The binder covers a stretch of β-strands and adjoining loops on ribosome hibernation promoting factor from Bacillota, where exposed hydrophobic side chains lie among polar and charged ones. It is a 71-residue minibinder with three helices and an N-terminal loop.

Target sequence, possibly one domain of the protein: MKTIIVSRKMELTEGIKSHVEKKIKKLDKFFKEDANATVTLSTQKDNQKAELTITYEGMLYRAEVVTEDLYKSIDRVVELLERQIRKQKTKLEKRLKTGAFVADTDMEPIEEEKEFNIVKTKTYSAKPMSPSEAILQMNLLGHGFYIFEDSQNGGTSVVYKRNDGDYGLIEIK

Starting binder: QKYGPPSDNDNALIALIHLADYLYYKARRGDEVARRRLRKAVEMMRETMREGGVLEQVAETAEDLIRRIEQ

The two are predicted to dock like this:
Amino acid sequence: MKTIIVSRKMELTEGIKSHVEKKIKKLDKFFKEDANATVTLSTQKDNQKAELTITYEGMLYRAEVVTEDLYKSIDRVVELLERQIRKQKTKLEKRLKTGAFVADTDMEPIEEEKEFNIVKTKTYSAKPMSPSEAILQMNLLGHGFYIFEDSQNGGTSVVYKRNDGDYGLIEIK
Amino acid sequence: QKYGPPSDNDNALIALIHLADYLYYKARRGDEVARRRLRKAVEMMRETMREGGVLEQVAETAEDLIRRIEQ
């Protein structure tokens, strides 16, 4: 798995980097080809945040965890991603086995209740959204960037947080 | 530098990496709109790297992805 590790408002020590790499390695077994992972670590006061994004075969897996202990946040975020990956793998296996079709075009939002699975069917399409709506969704979800279908240009766009507190927009028509 | 605080070009390039990876799967499955958009995403990744100020780890990941796309 190709892994990017970034830190904000904190030092990325060799100990932290090694711990992230060790935990991320546990996810390698789920991917036949190299997946792309980004781990974003940040601190503010007593809050230690770990955010993990993985893209693989048209799927986007995302989670974030905030605790008082960065190593604990890293451990939990990897566990959450493993659960999401296992849920997706189980869903695909059931589909192949039974011949049932479940569309997975709704990769986002997977902001689910942790206690049980809620599976949405392909009975409706999410409407494209504006960049302003995408920024609101990104901030609500606590993400550093957000991929969306853009209602204003008809293409696929990304909004992302800038270091100065403003936002960037990448448009691809 | 390989590690360190990300610049805003790093923030953009990371977003582009995941967007391009998302589009790449669709393009491989014959989505011609995704293929056109993927070519544009690769161009933007190259432009962002040319502007500089990106971490080595981010640039290496982008280059590896571009190589895979253009194979």

All structures and outcomes here come from a structural model, so they are plausible predictions that no experiment has checked. Each candidate mutates the baseline, the best binder so far, and is compared with it.

Problem: Leu16, in the binder's first helix, rests against target Ile170. What does Leu16→Phe do?

Solution: Computed binding goes down. Phenylalanine reaches the same isoleucine and nothing more, so the rigid ring probably adds bulk without improving the fit.

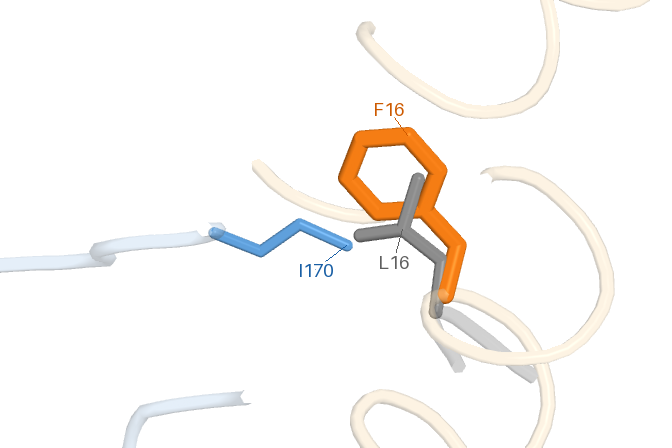
Leu16→Phe beside Ile170, with the old side chain gray, the new one orange and target residues blue. Each close-up shows one of several predicted models, with close polar atoms joined by dashes; some don't hold up in repeat predictions, and the text doesn't count them.

Problem: Binder Asn11 hydrogen-bonds to target Arg8 and Asn163 and lies against Tyr160, while loop residue Leu55 grazes target Val6. How does Asn11→Asp + Leu55→Ile fare?

Solution: Computed binding is about level, and the baseline stays. The binder repositions, with Asp11 forming a salt bridge to target Arg62 and Ile55 meeting target Thr38. However, Asp11 sits near the target's like-charged Glu64, and binder Tyr3 loses its contacts. Gains and losses may cancel.

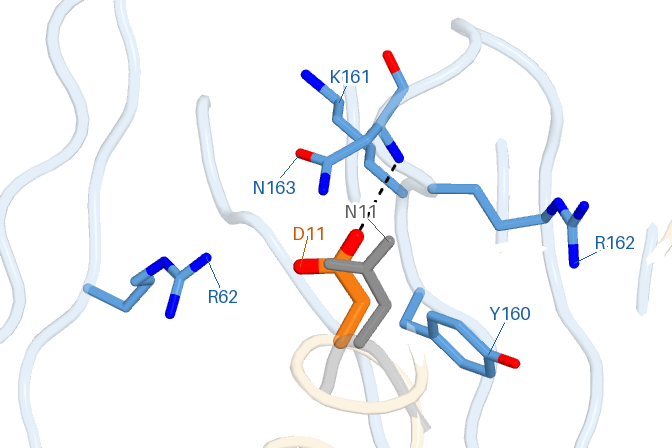
Asn11→Asp near target Arg62, Tyr160 and Asn163, with the old binder overlaid on the new pose.

Problem: Binder Ala15 touches target Phe145, and Val58, in the third helix, touches target Ile4. What follows from Ala15→Asp + Val58→Ala?

Solution: Computed binding drops sharply, and the model cannot place the binder reliably. Burying a charge against a hydrophobic surface is a likely cost, though shrinking Val58 may also contribute.

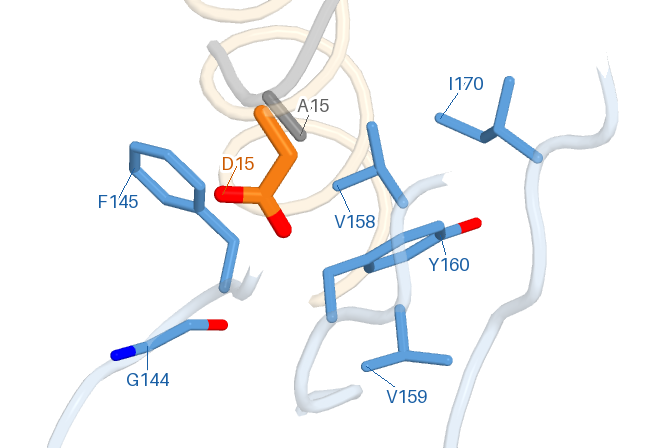
Ala15→Asp overlaid on the earlier pose, near target Phe145, Val158 and Tyr160.

Problem: Gln57, in the binder's third helix, contacts target Ile4 and hydrogen-bonds to the Ile5 backbone. What is the effect of Gln57→Asn?

Solution: Computed binding goes up, making this the baseline. Asparagine keeps both interactions, while binder Gly4 gains a backbone hydrogen bond with target Ser7, binder Tyr3 reaches target Ile5, and binder Ala15 reaches target Val158. The shorter amide may let the N-terminal loop settle along the target's strand.

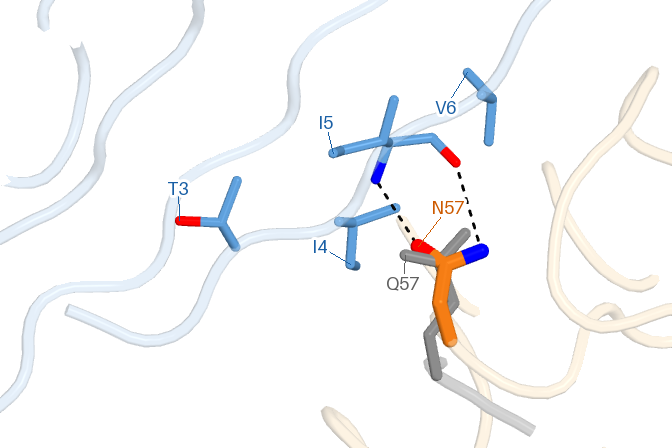
Gln57→Asn beside target Ile4 and Ile5.

Problem: Binder His18 hydrogen-bonds to target Thr38 and Thr55 and touches Asn36 and Phe145. Binder Thr61 lies against target Lys2 and Ile4. Where does His18→Ala + Thr61→Val lead?

Solution: Up goes computed binding, and both mutations are carried forward. Ala18 retains only Phe145, and Val61 keeps the threonine's partners. Binder Asn57 and Arg68 gain hydrogen bonds to the target's Thr3 backbone and Asn36, respectively. Histidine's bonds may not have repaid the cost of burying it, or valine may suit Ile4 better; the two effects cannot be separated.

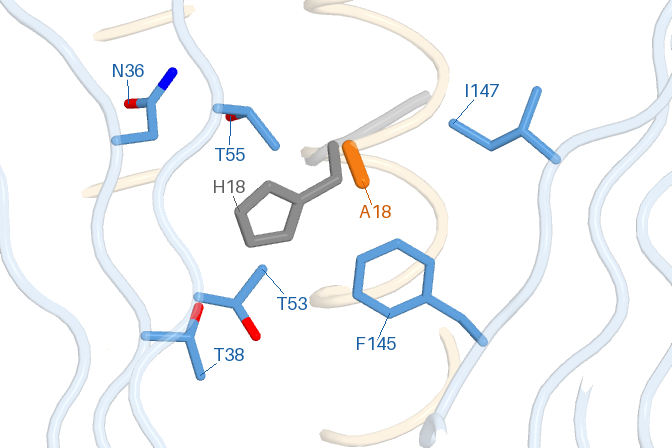
His18→Ala among target Asn36, Thr38, Thr55 and Phe145.

Problem: Binder Asp8 forms a salt bridge with target Arg162 and a hydrogen bond to the Asn163 backbone, though acidic Asp164 is close. Binder Leu23 touches target Thr156. What about Asp8→Tyr + Leu23→Asn?

Solution: Computed binding falls steeply, with no dependable placement of the binder. Tyrosine cannot supply the charge pairing, and asparagine makes a hydrophobic position polar. Either could be responsible.

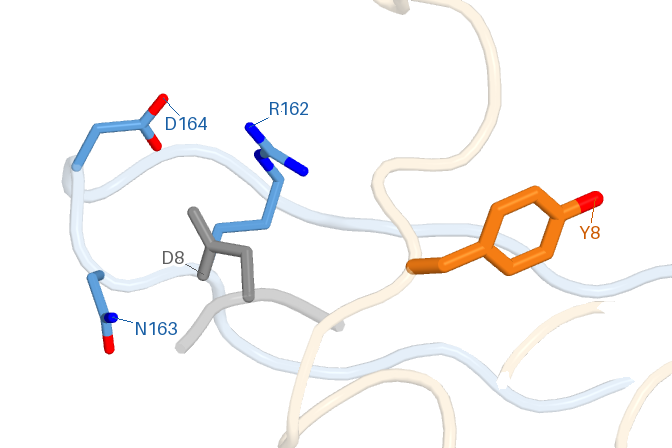
Asp8→Tyr overlaid on the earlier pose, near target Arg162, Asn163 and Asp164.

Problem: The binder's Gly4 pairs its backbone with target Ser7, and its Asn11 contacts target Tyr160 and Asn163. How does Gly4→Tyr + Asn11→His compare?

Solution: Computed binding goes far down. His11 preserves the asparagine's contacts, but Tyr4 finds no lasting partner and the backbone bond disappears. The loop may need glycine's flexibility, although histidine could share the blame.

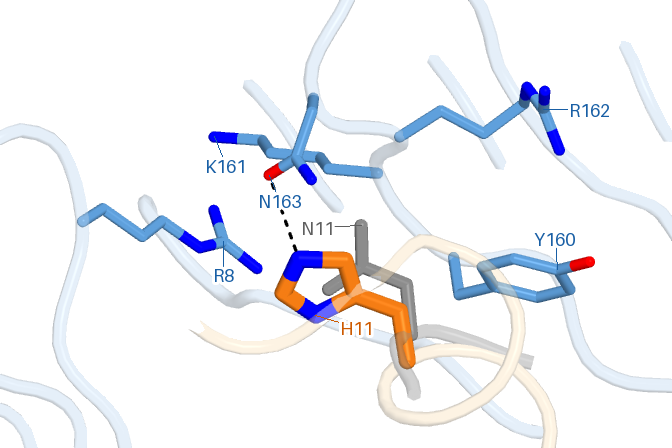
Asn11→His near target Arg8, Tyr160 and Asn163.

Problem: Binder Ala15 sits against target Val158 and Tyr160, and binder Leu23 against target Thr156. What does Ala15→Val + Leu23→Phe bring?

Solution: The result is a large fall in computed binding. Val15 adds target Phe145 and Ile170, and Phe23 adds target Ile172, yet binder Ala18 and Tyr22 lose contacts. The larger side chains may prop the helix away from the surface.

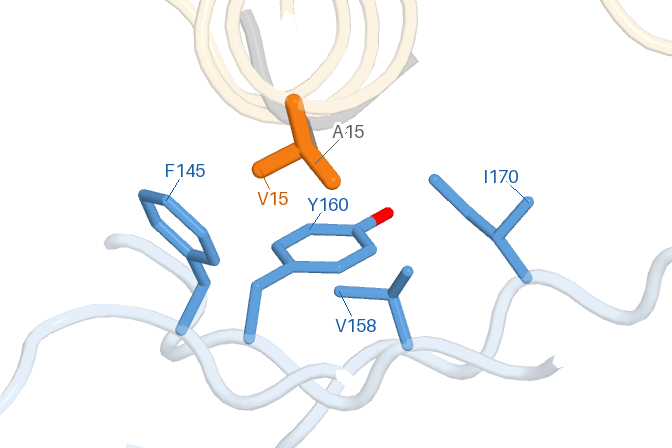
Ala15→Val among target Phe145, Val158, Tyr160 and Ile170.

Problem: Binder Ala18 touches target Phe145, and binder Asp21 hydrogen-bonds to target Asn36. What happens with Ala18→Val + Asp21→Gly?

Solution: Computed binding declines steeply. Val18 additionally reaches target Ile147, but Gly21 only skims target Thr55 and cannot make the side-chain bond. Both new residues favor helices less than those they replace, which may unsettle the first helix.

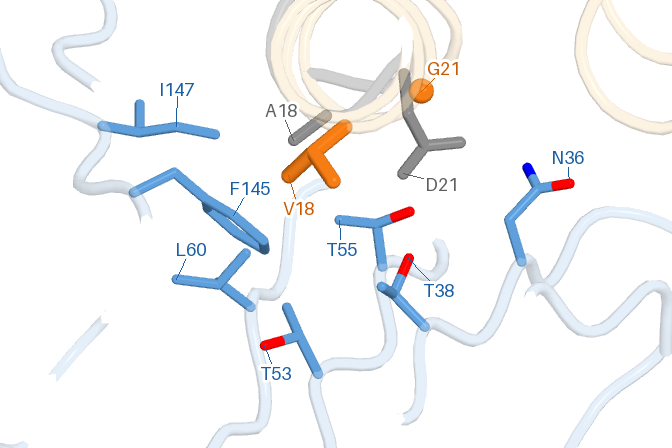
Ala18→Val + Asp21→Gly near target Asn36, Thr55, Phe145 and Ile147.

Problem: With binder Asp21 bonded to target Asn36 and binder Leu23 against target Thr156, what does Asp21→Ser + Leu23→Ile do?

Solution: It sends computed binding down. Serine keeps the hydrogen bond, but Ile23 leaves Thr156 and only brushes target Ile172, and binder Tyr22 loses its bond to target Glu149. Leucine's shape may matter here, though the serine is not cleared.

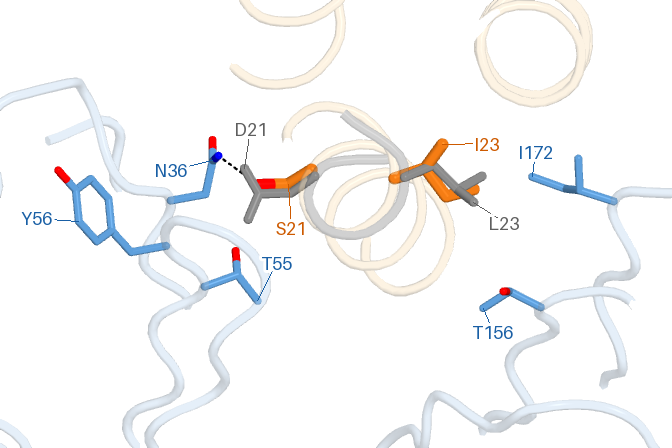
Asp21→Ser + Leu23→Ile near target Asn36, Thr156 and Ile172.

Problem: Binder Pro6 lies against target Val6 and Arg8, its backbone bonded to Asn163. Binder Tyr25 covers target Glu57 and Gly58. How does Pro6→Gly + Tyr25→Gln turn out?

Solution: Computed binding goes down a long way. Gly6 holds no persistent contact, Gln25 just grazes target Asp34, and the binder moves, releasing its Tyr3. Losing proline's stiffness, tyrosine's broad face or both is the likely cause.

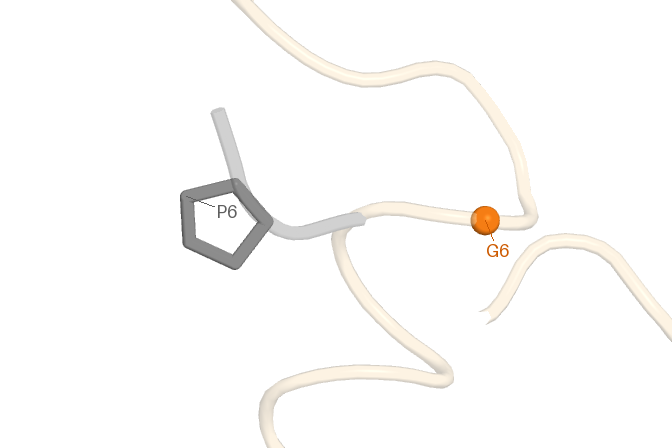
Pro6→Gly with the old binder overlaid on the new pose, and no target residue near enough to draw.

Problem: Ser7, just before the binder's first helix, makes only glancing contact with target Asn163. What comes of Ser7→Ala?

Solution: Computed binding plunges. Alanine makes the same faint contact, but the binder shifts and its Tyr3 leaves target Ile5, Leu12 and Lys17. Serine often caps the start of a helix, so its hydroxyl may hold the loop in position from within the binder.

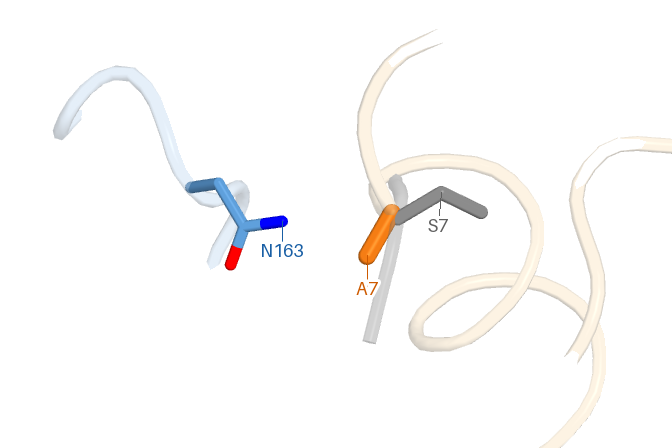
Ser7→Ala near target Asn163, with the old binder overlaid on the new pose.

Problem: Ala41, in the binder's second helix, lightly brushes target Ile172. What does Ala41→Glu change?

Solution: Down goes computed binding, by a wide margin. Glutamate skims target Ile170 and Ile172 without finding a charged partner, and binder Leu23, Tyr22 and Arg37 each lose an interaction. A long, charged side chain probably fits poorly beside this hydrophobic patch.

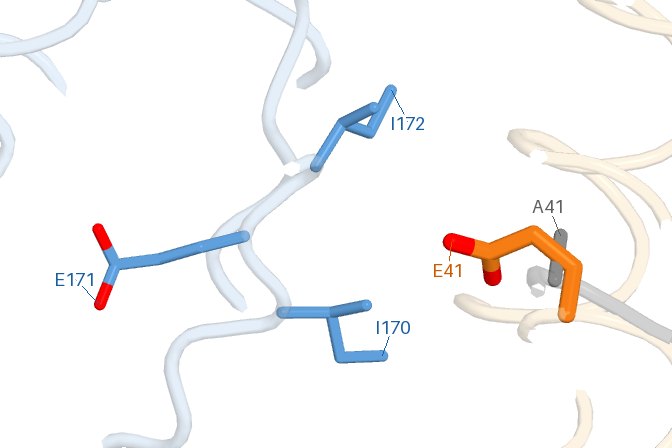
Ala41→Glu near target Ile170, Glu171 and Ile172.

Problem: Tyr24, in the binder's first helix, has no consistent contact with the target. What is the result of Tyr24→Arg?

Solution: Computed binding rises, and the mutation joins the baseline. Arg24 forms a salt bridge with target Glu33, which also pairs with binder Arg28. This likely helps by adding an attraction at the rim without crowding the center.

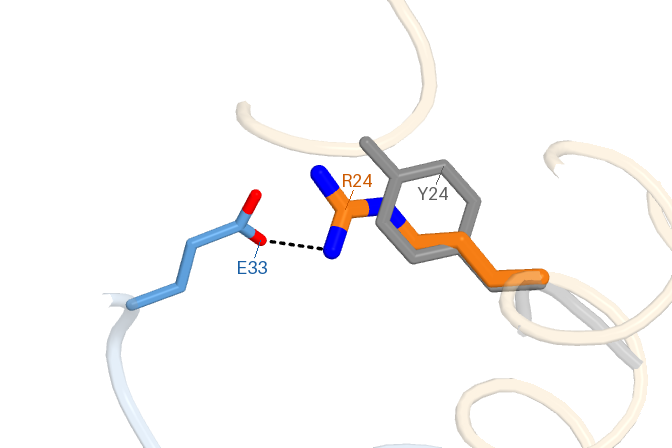
Tyr24→Arg beside target Glu33.

Problem: Binder Ala15 contacts target Phe145, Val158 and Tyr160. Binder Arg37 hydrogen-bonds to the backbones of target Gly154 and Lys173 and lies along Gly155 and Ile172. What does Ala15→Ile + Arg37→Val yield?

Solution: Computed binding goes down heavily. Val37 keeps only Ile172, Ile15 loses Val158, and binder Asn11 and Ala12 come away from target Tyr160. Crowding at position 15 and the loss of arginine's hydrogen bonds are both plausible causes.

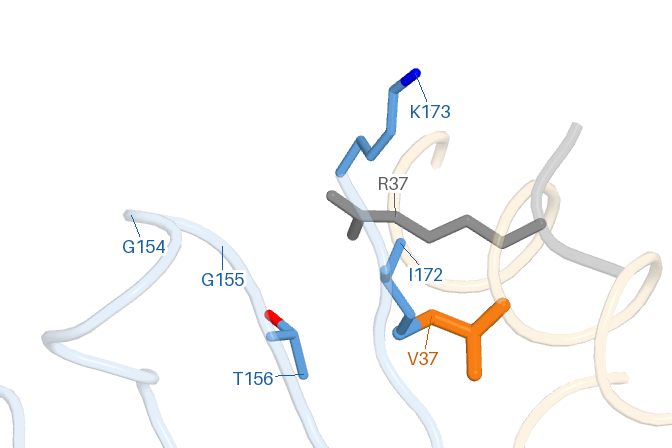
Arg37→Val near target Gly154, Gly155, Ile172 and Lys173.

The best design overall carries His18→Ala + Tyr24→Arg + Gln57→Asn + Thr61→Val. Its computed binding is far above the starting binder's, and its interface is predicted with confidence.

Final binder: QKYGPPSDNDNALIALIALADYLRYKARRGDEVARRRLRKAVEMMRETMREGGVLENVAEVAEDLIRRIEQ

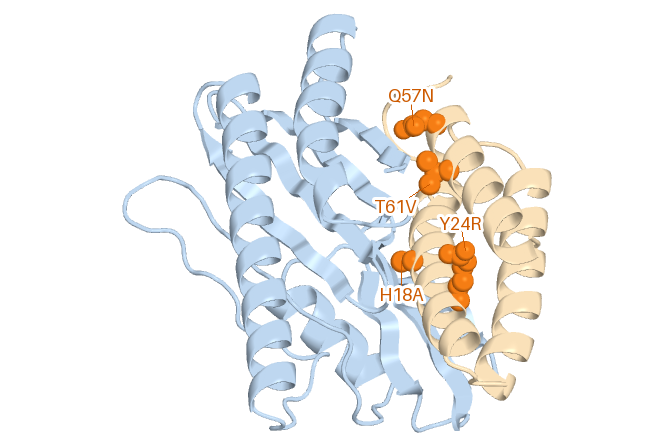
The final complex, with the target pale blue, the binder pale orange and the mutated side chains as orange spheres.

The predictions favor a first helix lying close against the target's Phe145, Ile147, Val158, Tyr160, Ile170 and Ile172, with alanine at binder positions 15 and 18 and leucine at 16, 19 and 23. Every replacement of Ala15 or Leu23 lowered computed binding, though always alongside another mutation. On the third helix, they favor valines at 58 and 61 over target Ile4, and a short amide at 57 for the target's backbone.

Around this core, the model prefers matched polar partners: binder Asp8 with target Arg162, binder Arg24 and Arg28 with target Glu33, binder Asp21 with target Asn36, and binder Arg37 with the target's backbone. It also favors keeping the binder's Gly4, Pro6 and Ser7, which appear to position its Tyr3. The changes to avoid, on these predictions, are extra bulk in the center, acidic side chains against hydrophobic patches, and disturbance of the N-terminal loop, even at a residue that hardly meets the target.